Nanobody variants against bacterial glucose 1-dehydrogenase

The target is a bacterial glucose 1-dehydrogenase: MNNSQKQVALITGGGSGIGRVTALVLAQKGIRVVLGNRRKELGEETVNLIRDAGGEAVFQQTDVSKAADVKALMEKAVETFGRIDFAFNNAGVGAASLLAEQNEEDFDYLFSVNVKGVWLSMKYEIQQMLKQGHGIIVNNISVHGFRTIFPGVSIYTATKHAVLALTKAAAFEYAKYGIRVNGIAPGPIETDMLKASADTIGGIETWSNMLPMKRIGKPEEVANSVLWLFSDAASFINGHILAIDGGFLAQ

The starting binder is a nanobody: ELQLVESGGGLVQAGGSLTVSCAASGRTSGILNVGWSRQAPGKERELVAGITPYSDTVYADTVKGRFTISRDNAKNTLYLQMNSLKPEDTAMYYCAAASLENYTTVRSYWGQGTQVTVSG

In silico complex, binder last:
């Protein structure tokens, strides 16, 4: 039986979508939540949703591509709650253009957020977790970490393959120190972003038909998998990327 | 901000052909998918044809084999070639696009529409 001490989760990209729902699900389980994301208004909205439901959360405006911001986020977590038990590195950005039409600005920006940002986050998370002798990290990799899915997203695809590699490397290096590092590979998930895209091509049915399960996933289905990966039920799972994709990668 | 402007609508005889166009302007990078929808008076808007993020084309059953969607990326223009037109194809035709903006936000954009009327 776990003692009565409350655990602490750090979440990047918690202002919307999967990150927001994961923050809510963790808070409902009594986990205190530290949020880092760029949009102050969205981060504060997530904090308010958690507090209105009786949970505990704080927000730090954070650009994960900047070491000073990531360090400040860690300081906020330690100053506020004294520890970091769980980290969900979920911040990410996308760009769409065929490869020969892409520009260096998009390339540099996607790599700075999706790759450098996860690397900086893990660097400081692991430094804190080493002091504690315990910690669990989950990186959001996407099905794009395994396959090329769409024309026009080659930079994004490359960044997610890089994060898969960083996830496995960190898991290997720090296992003996009581730190587990895993990832998730969500497929299409019902978010405001997916709904906006669906309006122009015949609704969610087009996305649903791509998947063996013939439906898109819910954000809660991703959040529950993250919670499970943080739990003792997953204690022997390390360096694994869990597909949450309705069977997409199996086909 | 992305703007979409349709043109090329008009009156055509049953059995005839017509091409409608959609010019995209403003911020055109980030477009994920595009499509044509139509709305007849008193009816709900319905998909006619689309180009998915995969660059595959999709068509409503009622237009398969008669309509062809295409795009010219150099001109930022989407086309709908309509052949073997029937009176039931009479509708306002709308161009639409989903665009990834500011690296994190997807928004849908719709044109003002162009009227296609099929007589006879």
């Amino acid at each position: 039986m776990n003692n009565s001490q409350k655990q602490v989760a750090l979440i990047t990209g918690g202002g919307s979508g999967i990150g927001r729902v994961t923050a809510l699900v963790l808070a409902q389980k009594g986990i205190r939540v530290v949020l880092g994301n760029r949009r102050k208004e969205l981060g504060e909205e997530t904090v308010n949703l958690i507090r209105d439901a009786g949970g505990e959360a704080v927000f730090q405006q954070t650009d994960v591509s900047k070491a000073a911001d990531v360090k400040a986020l860690m300081e906020k977590a330690v100053e506020t709650f004294g520890r970091i038990d769980f980290a969900f590195n979920n911040a990410g950005v996308g760009a769409a253009s065929l490869l020969a039409e892409q520009n260096e600005e998009d390339f540099d920006y996607l790599f700075s957020v999706n790759v450098k940002g996860v690397w900086l986050s893990m660097k400081y998370e692991i430094q804190q977790m080493l002091k504690q002798g315990h910690g669990i990290i989950v990186n959001n990799i996407s099905v794009h970490g395994f396959r090329t899915i769409f024309p026009g997203v080659s930079i994004y695809t490359a960044t997610k393959h890089a994060v898969l590699a960083l996830t496995k490397a960190a898991a290997f290096e720090y296992a003996k120190y009581g730190i587990r590092v895993n990832g998730i590979a969500p497929g299409p998930i019902e978010t405001d972003m997916l709904k906006a895209s669906a309006d122009t091509i015949g609704g969610i049915e087009t996305w649903s038909n791509m998947l063996p399960m013939k439906r898109i996933g819910k954000p809660e289905e991703v959040a529950n998998s993250v919670l499970w990966l943080f739990s003792d039920a997953a204690s022997f799972i390390n360096g694994h990327i869990l597909a949450i994709d309705g069977g997409f990668l199996a086909q | 901000e992305l703007q979409l402007v349709e043109s090329g609508g008009g009156l055509v005889q049953a059995g005839g052909s017509l091409t409608v166009s959609c010019a995209a302007s403003g911020r055109t990078s980030g477009i994920l998918n595009v499509g044509w929808s139509r709305q007849a008076p008193g009816k709900e808007r319905e998909l006619v044809a689309g180009i998915t993020p995969y660059s595959d084309t999709v068509y409503a059953d009622t237009v398969k084999g008669r309509f062809t969607i295409s795009r010219d990326n150099a001109k930022n223009t989407l086309y709908l070639q309509m052949n073997s037109l029937k009176p039931e194809d009479t509708a306002m035709y709308y161009c639409a696009a989903a665009s990834l903006e500011n690296y994190t936000t997807v928004r849908s954009y719709w044109g003002q529409g162009t009227q296609v009327t099929v007589s006879g």

Every structure and every effect on binding described here is predicted by computation, not measured.

The first design changes Y to K at position 54 of the binder (numbered sequentially along the chain), in CDR2. The tyrosine rests against target I149, F150 and M210. Predicted affinity is lower, and the starting sequence remains the working design. The variant has no reliable pose, but a charged lysine is plausibly a poor partner for this nonpolar patch.

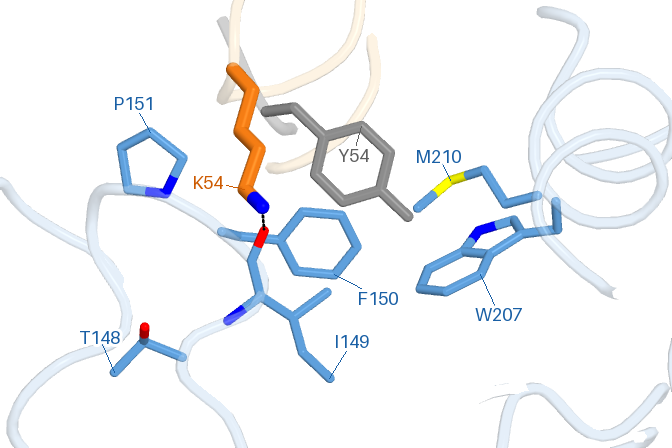
Y to K at position 54, with the old side chain gray, the new one orange, and target residues including I149, F150 and M210 blue. Throughout, dashed lines are the polar contacts of just the one model drawn; the text follows the consensus of the predictions, so the two can differ.

The second design combines N to D at position 33, P to S at position 53 and Y to F at position 54. In CDR1, N33 hydrogen-bonds to target S197 and T200 and touches I201; P53 contacts target F150 and W207, beside the patch under Y54. The calculation disfavors the set, which is dropped. Its contacts are uncertain. Aspartate cannot donate a side-chain hydrogen bond as asparagine does, which may matter, although no mutation is isolated.

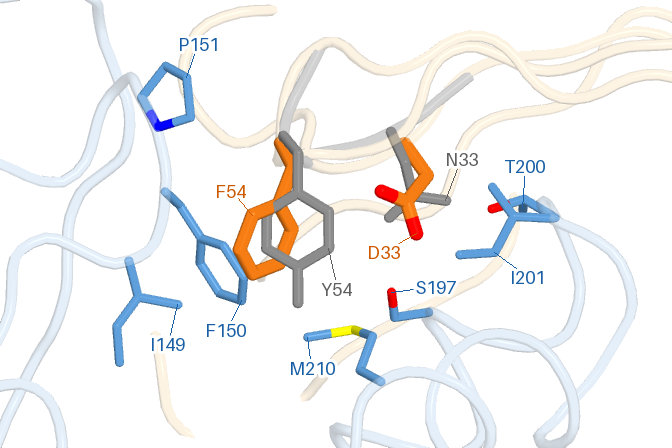
Y to F at position 54 and N to D at position 33, overlaid on the earlier pose near target F150, S197, T200 and M210.

The third design changes P to Q at position 53 and, in CDR3, A to Y at position 97 and A to G at position 98. P53 lies against target F150 and W207, A97 grazes target T200, and A98 contacts target S197 and T200. The variant scores below the working design and is set aside. It cannot be placed with confidence; crowding by tyrosine or lost packing at glycine could contribute.

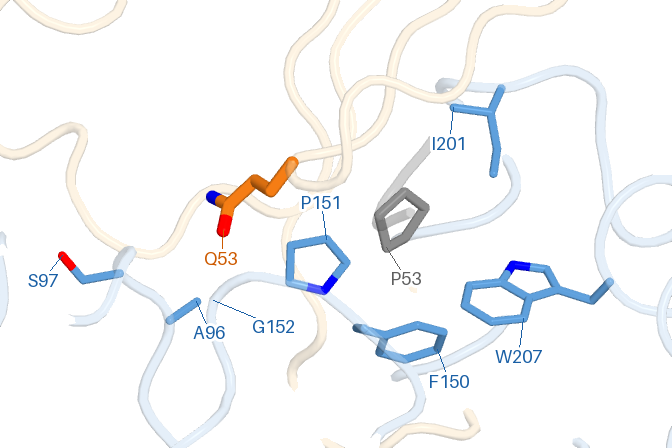
P to Q at position 53, overlaid on the earlier pose near target F150, P151 and W207.

The fourth design changes D to I at position 56, a CDR2 site with no persistent target contact. Predicted affinity is higher, and this becomes the working design. Isoleucine makes no steady contact either, and binder N33 loses its hydrogen bond to target T200, so the contacts do not explain the gain.

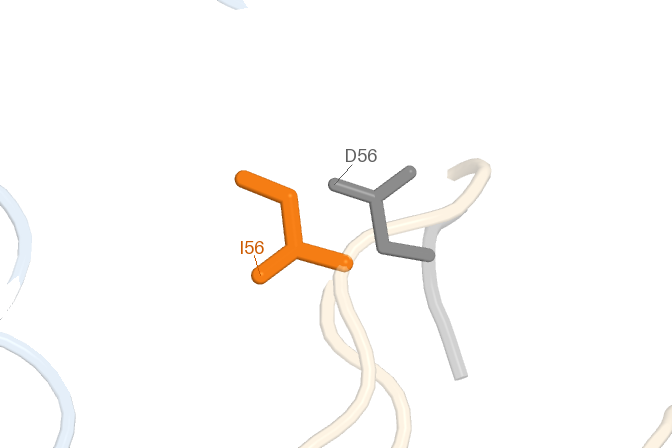
D to I at position 56, with no target residue near enough to be drawn.

In the fifth design, A to E at position 96 accompanies A to D at position 98. Both binder alanines sit against target T200, and A98 also meets target S197. The pair is predicted to impair binding severely and is not kept. No dependable pose emerges. The likely difficulty is fitting two larger, charged side chains into close contacts near the acidic target D199.

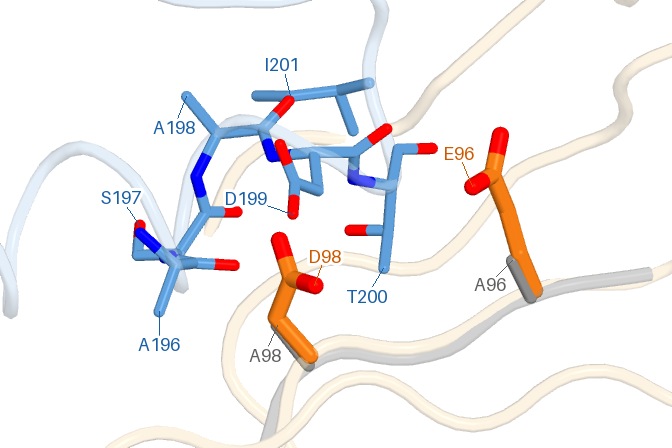
A to E at position 96 and A to D at position 98, overlaid on the earlier pose near target S197, D199 and T200.

The sixth design changes Y to L at position 54, Y to T at position 103 and V to E at position 106. In the working design, Y54 now lies against target L98, P151 and G152. In CDR3, Y103 contacts target V93, A95, D106, Y109 and L110, hydrogen-bonds to D106, and pairs its backbone with that of target G94. Binder V106 touches target M193, A196 and S197. The variant underperforms greatly in silico and is discarded. Its placement is unresolved, but removing two aromatic rings and charging a nonpolar contact probably sacrifices much packing.

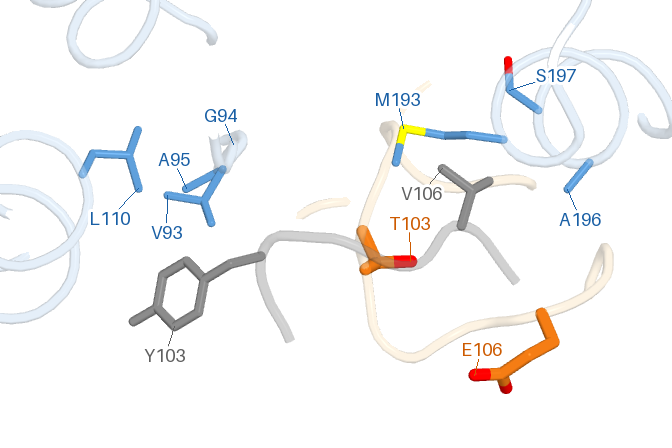
Y to T at position 103 and V to E at position 106, overlaid on the earlier pose near target V93, A95, M193 and A196.

The seventh design carries Y to T at position 54, V to D at position 58 and L to T at position 100. Y54 covers target L98, P151 and G152, V58 meets target T206, and L100 lies over target G94 and A95. Predicted affinity is much lower, so the working design stands. The new contacts cannot be assigned. Each mutation gives up hydrophobic surface at a packing site, a plausible shared cause.

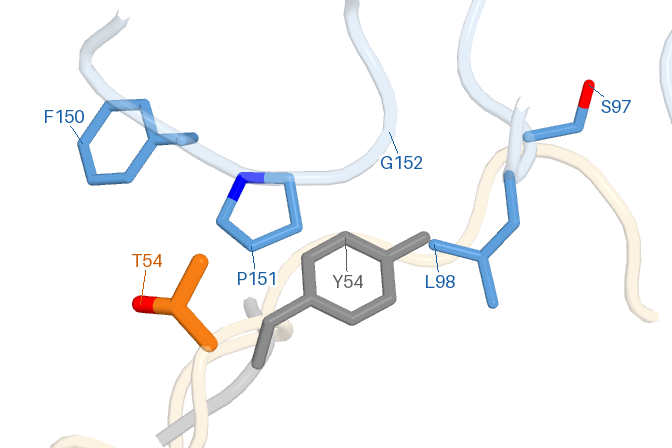
Y to T at position 54, overlaid on the earlier pose near target L98, P151 and G152.

The eighth design changes P to N at position 53, where proline by now only brushes target F150 and P151. The mutation is favored by the calculation and carried forward. Asparagine settles against F150, while binder V106 loses contact with target M193. Releasing the backbone constraint of proline may help CDR2 reach the aromatic ring.

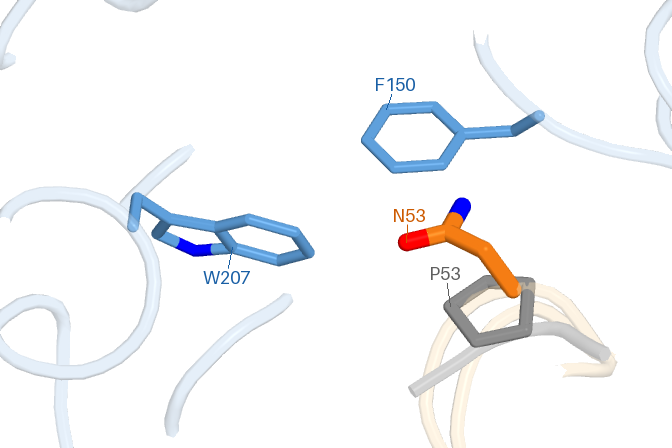
P to N at position 53, beside target F150 and W207.

The ninth design pairs N to V at position 53 with A to N at position 97. N53 contacts target F150, and A97 lies at the edge of contact with target T200. This variant scores far below the working design and is dropped. Both new residues keep those same contacts, which leaves the loss unexplained. A branched valine or a larger residue at 97 might disturb the binder's own conformation.

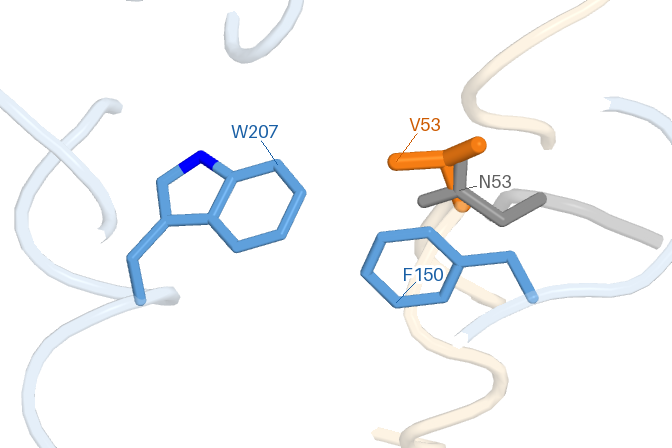
N to V at position 53, beside target F150 and W207.

The tenth design changes T to L at position 52 and N to S at position 53, residues that touch target W207 and F150, respectively. Together they are predicted to improve binding, and both enter the working design. Each position keeps its partner. Leucine may suit the tryptophan ring better than polar threonine does, though its effect cannot be separated from that of serine.

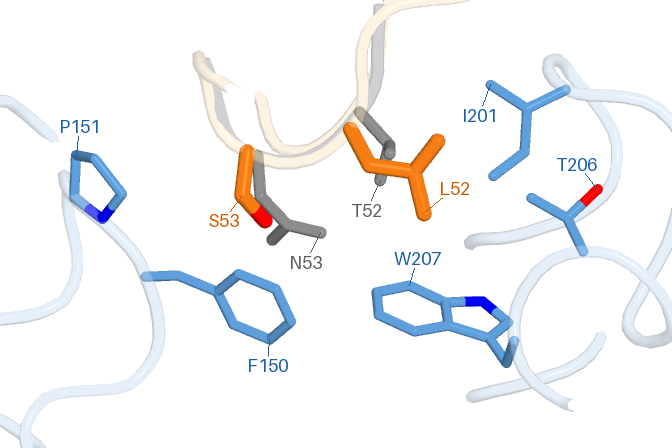
T to L at position 52 and N to S at position 53, near target F150, I201 and W207.

The eleventh design changes S to I at position 29, in CDR1, where serine lightly touches target A96. The calculation strongly disfavors it, and serine is retained. No trustworthy pose is obtained. A bulky, branched side chain may distort the loop where neighboring binder G30 forms a backbone hydrogen bond with target A96.

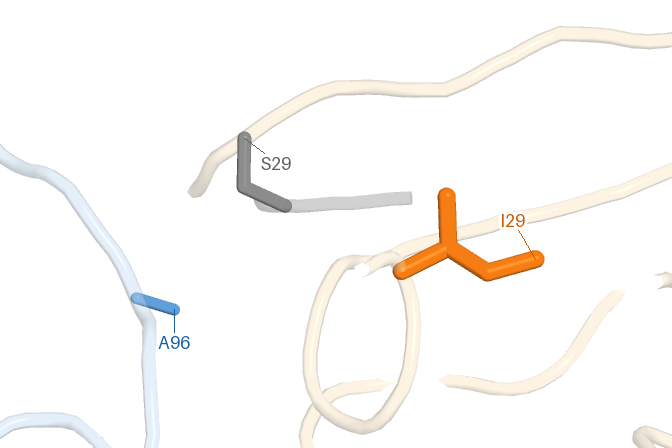
S to I at position 29, beside target A96.

The twelfth design combines L to I at position 52, S to L at position 53 and S to L at position 55. The old residues contact target W207, F150 and P151, respectively. It outperforms the working design in silico and replaces it. I52 reaches target F150 and I201 as well as W207, L53 stays on F150, and L55 spans F150 and P151. Fuller nonpolar packing around F150 is the likely benefit of the set.

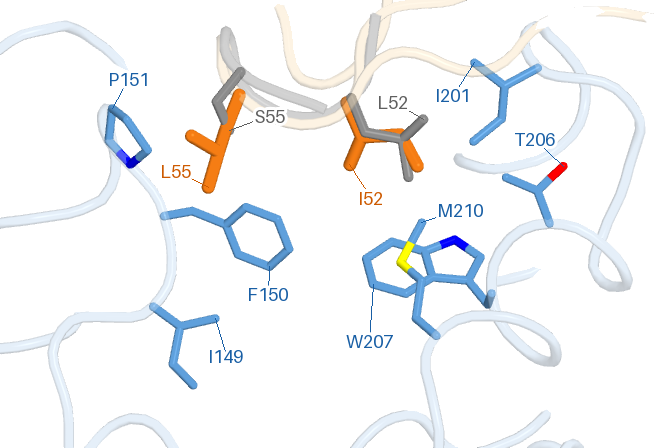
L to I at position 52 and S to L at position 55, near target F150, P151, I201 and W207.

The thirteenth design changes G to A at position 30, V to Y at position 58 and Y to H at position 103. G30 bonds to the backbone of target A96, V58 touches target T206, and Y103 fills the site around target V93 and Y109. Predicted affinity is lower, and none of the mutations is kept. A30 loses the backbone bond, and Y58 has no stable contact. H103 preserves the hydrogen bonds but no longer packs against target A95, D106 or L110. Elsewhere, binder N73 leaves target L98. These losses apparently outweigh an added hydrogen bond from N33 to target S197 and new packing of L53 against target V153.

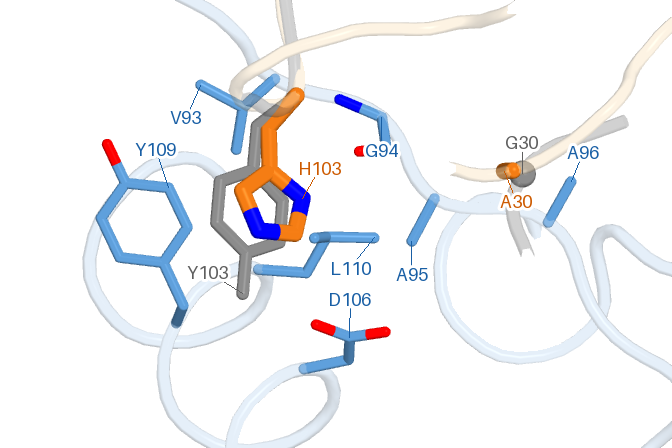
Y to H at position 103 and G to A at position 30, near target G94, A96, D106 and Y109.

The fourteenth design changes Y to F at position 54 and Y to L at position 103. Y54 rests on target L98, P151 and G152, while Y103 combines broad packing with hydrogen bonds to target G94 and D106. The variant scores far below the working design and is rejected. F54 keeps the same partners. L103 retains the backbone bond and contacts target G94, A95 and Y109, but loses V93, L110 and all interaction with D106. Binder L55 also separates from target F150, and V58 from target T206. Position 103 is the likelier cause, although it is not tested alone.

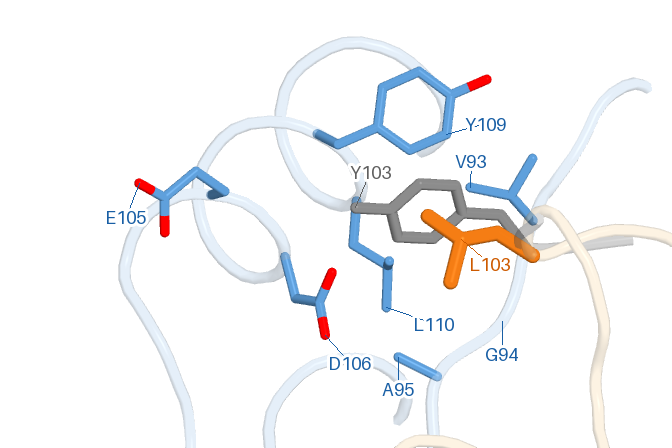
Y to L at position 103, near target V93, G94, D106, Y109 and L110.

The twelfth design is the best overall, with a confidently modelled interface and much higher predicted affinity than the start. It differs only in CDR2, carrying I52, L53, L55 and I56: ELQLVESGGGLVQAGGSLTVSCAASGRTSGILNVGWSRQAPGKERELVAGIILYLITVYADTVKGRFTISRDNAKNTLYLQMNSLKPEDTAMYYCAAASLENYTTVRSYWGQGTQVTVSG

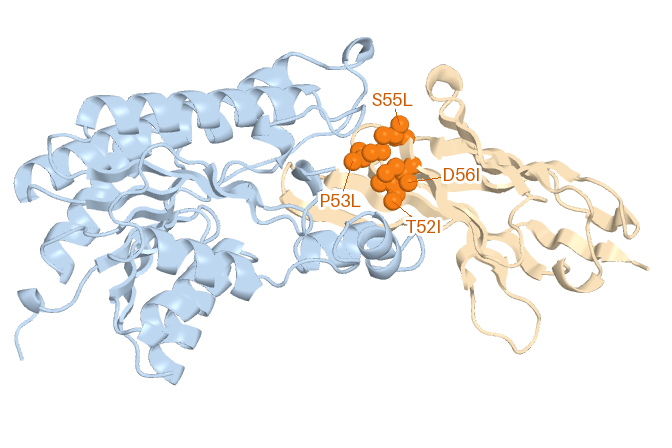
The whole final complex, with the target pale blue, the binder pale orange and side chains that differ from the start as orange spheres.

The predictions favor a binder with a largely hydrophobic CDR2: aliphatic side chains at 52, 53 and 55 against the patch formed by target F150, P151, I201 and W207, an aromatic ring at 54, and valine at 58 against target T206. Isoleucine is preferred to aspartate at 56 despite making no steady contact. In CDR3 they favor tyrosine at 103, which both packs broadly and hydrogen-bonds to target D106, supported by nonpolar residues at 100 and 106 and small alanines at 96 to 98 near target S197 and T200. In CDR1 they favor keeping S29, along with G30 and N33 for their hydrogen bonds to the backbone of target A96 and S197.

The calculation disfavors designs that put charge at packing positions, add bulk at binder positions 29, 30 or 97, or replace Y103 with a smaller residue. Apart from lysine at 54 and isoleucine at 29, these cautions rest on combined mutations and are less certain for any single position.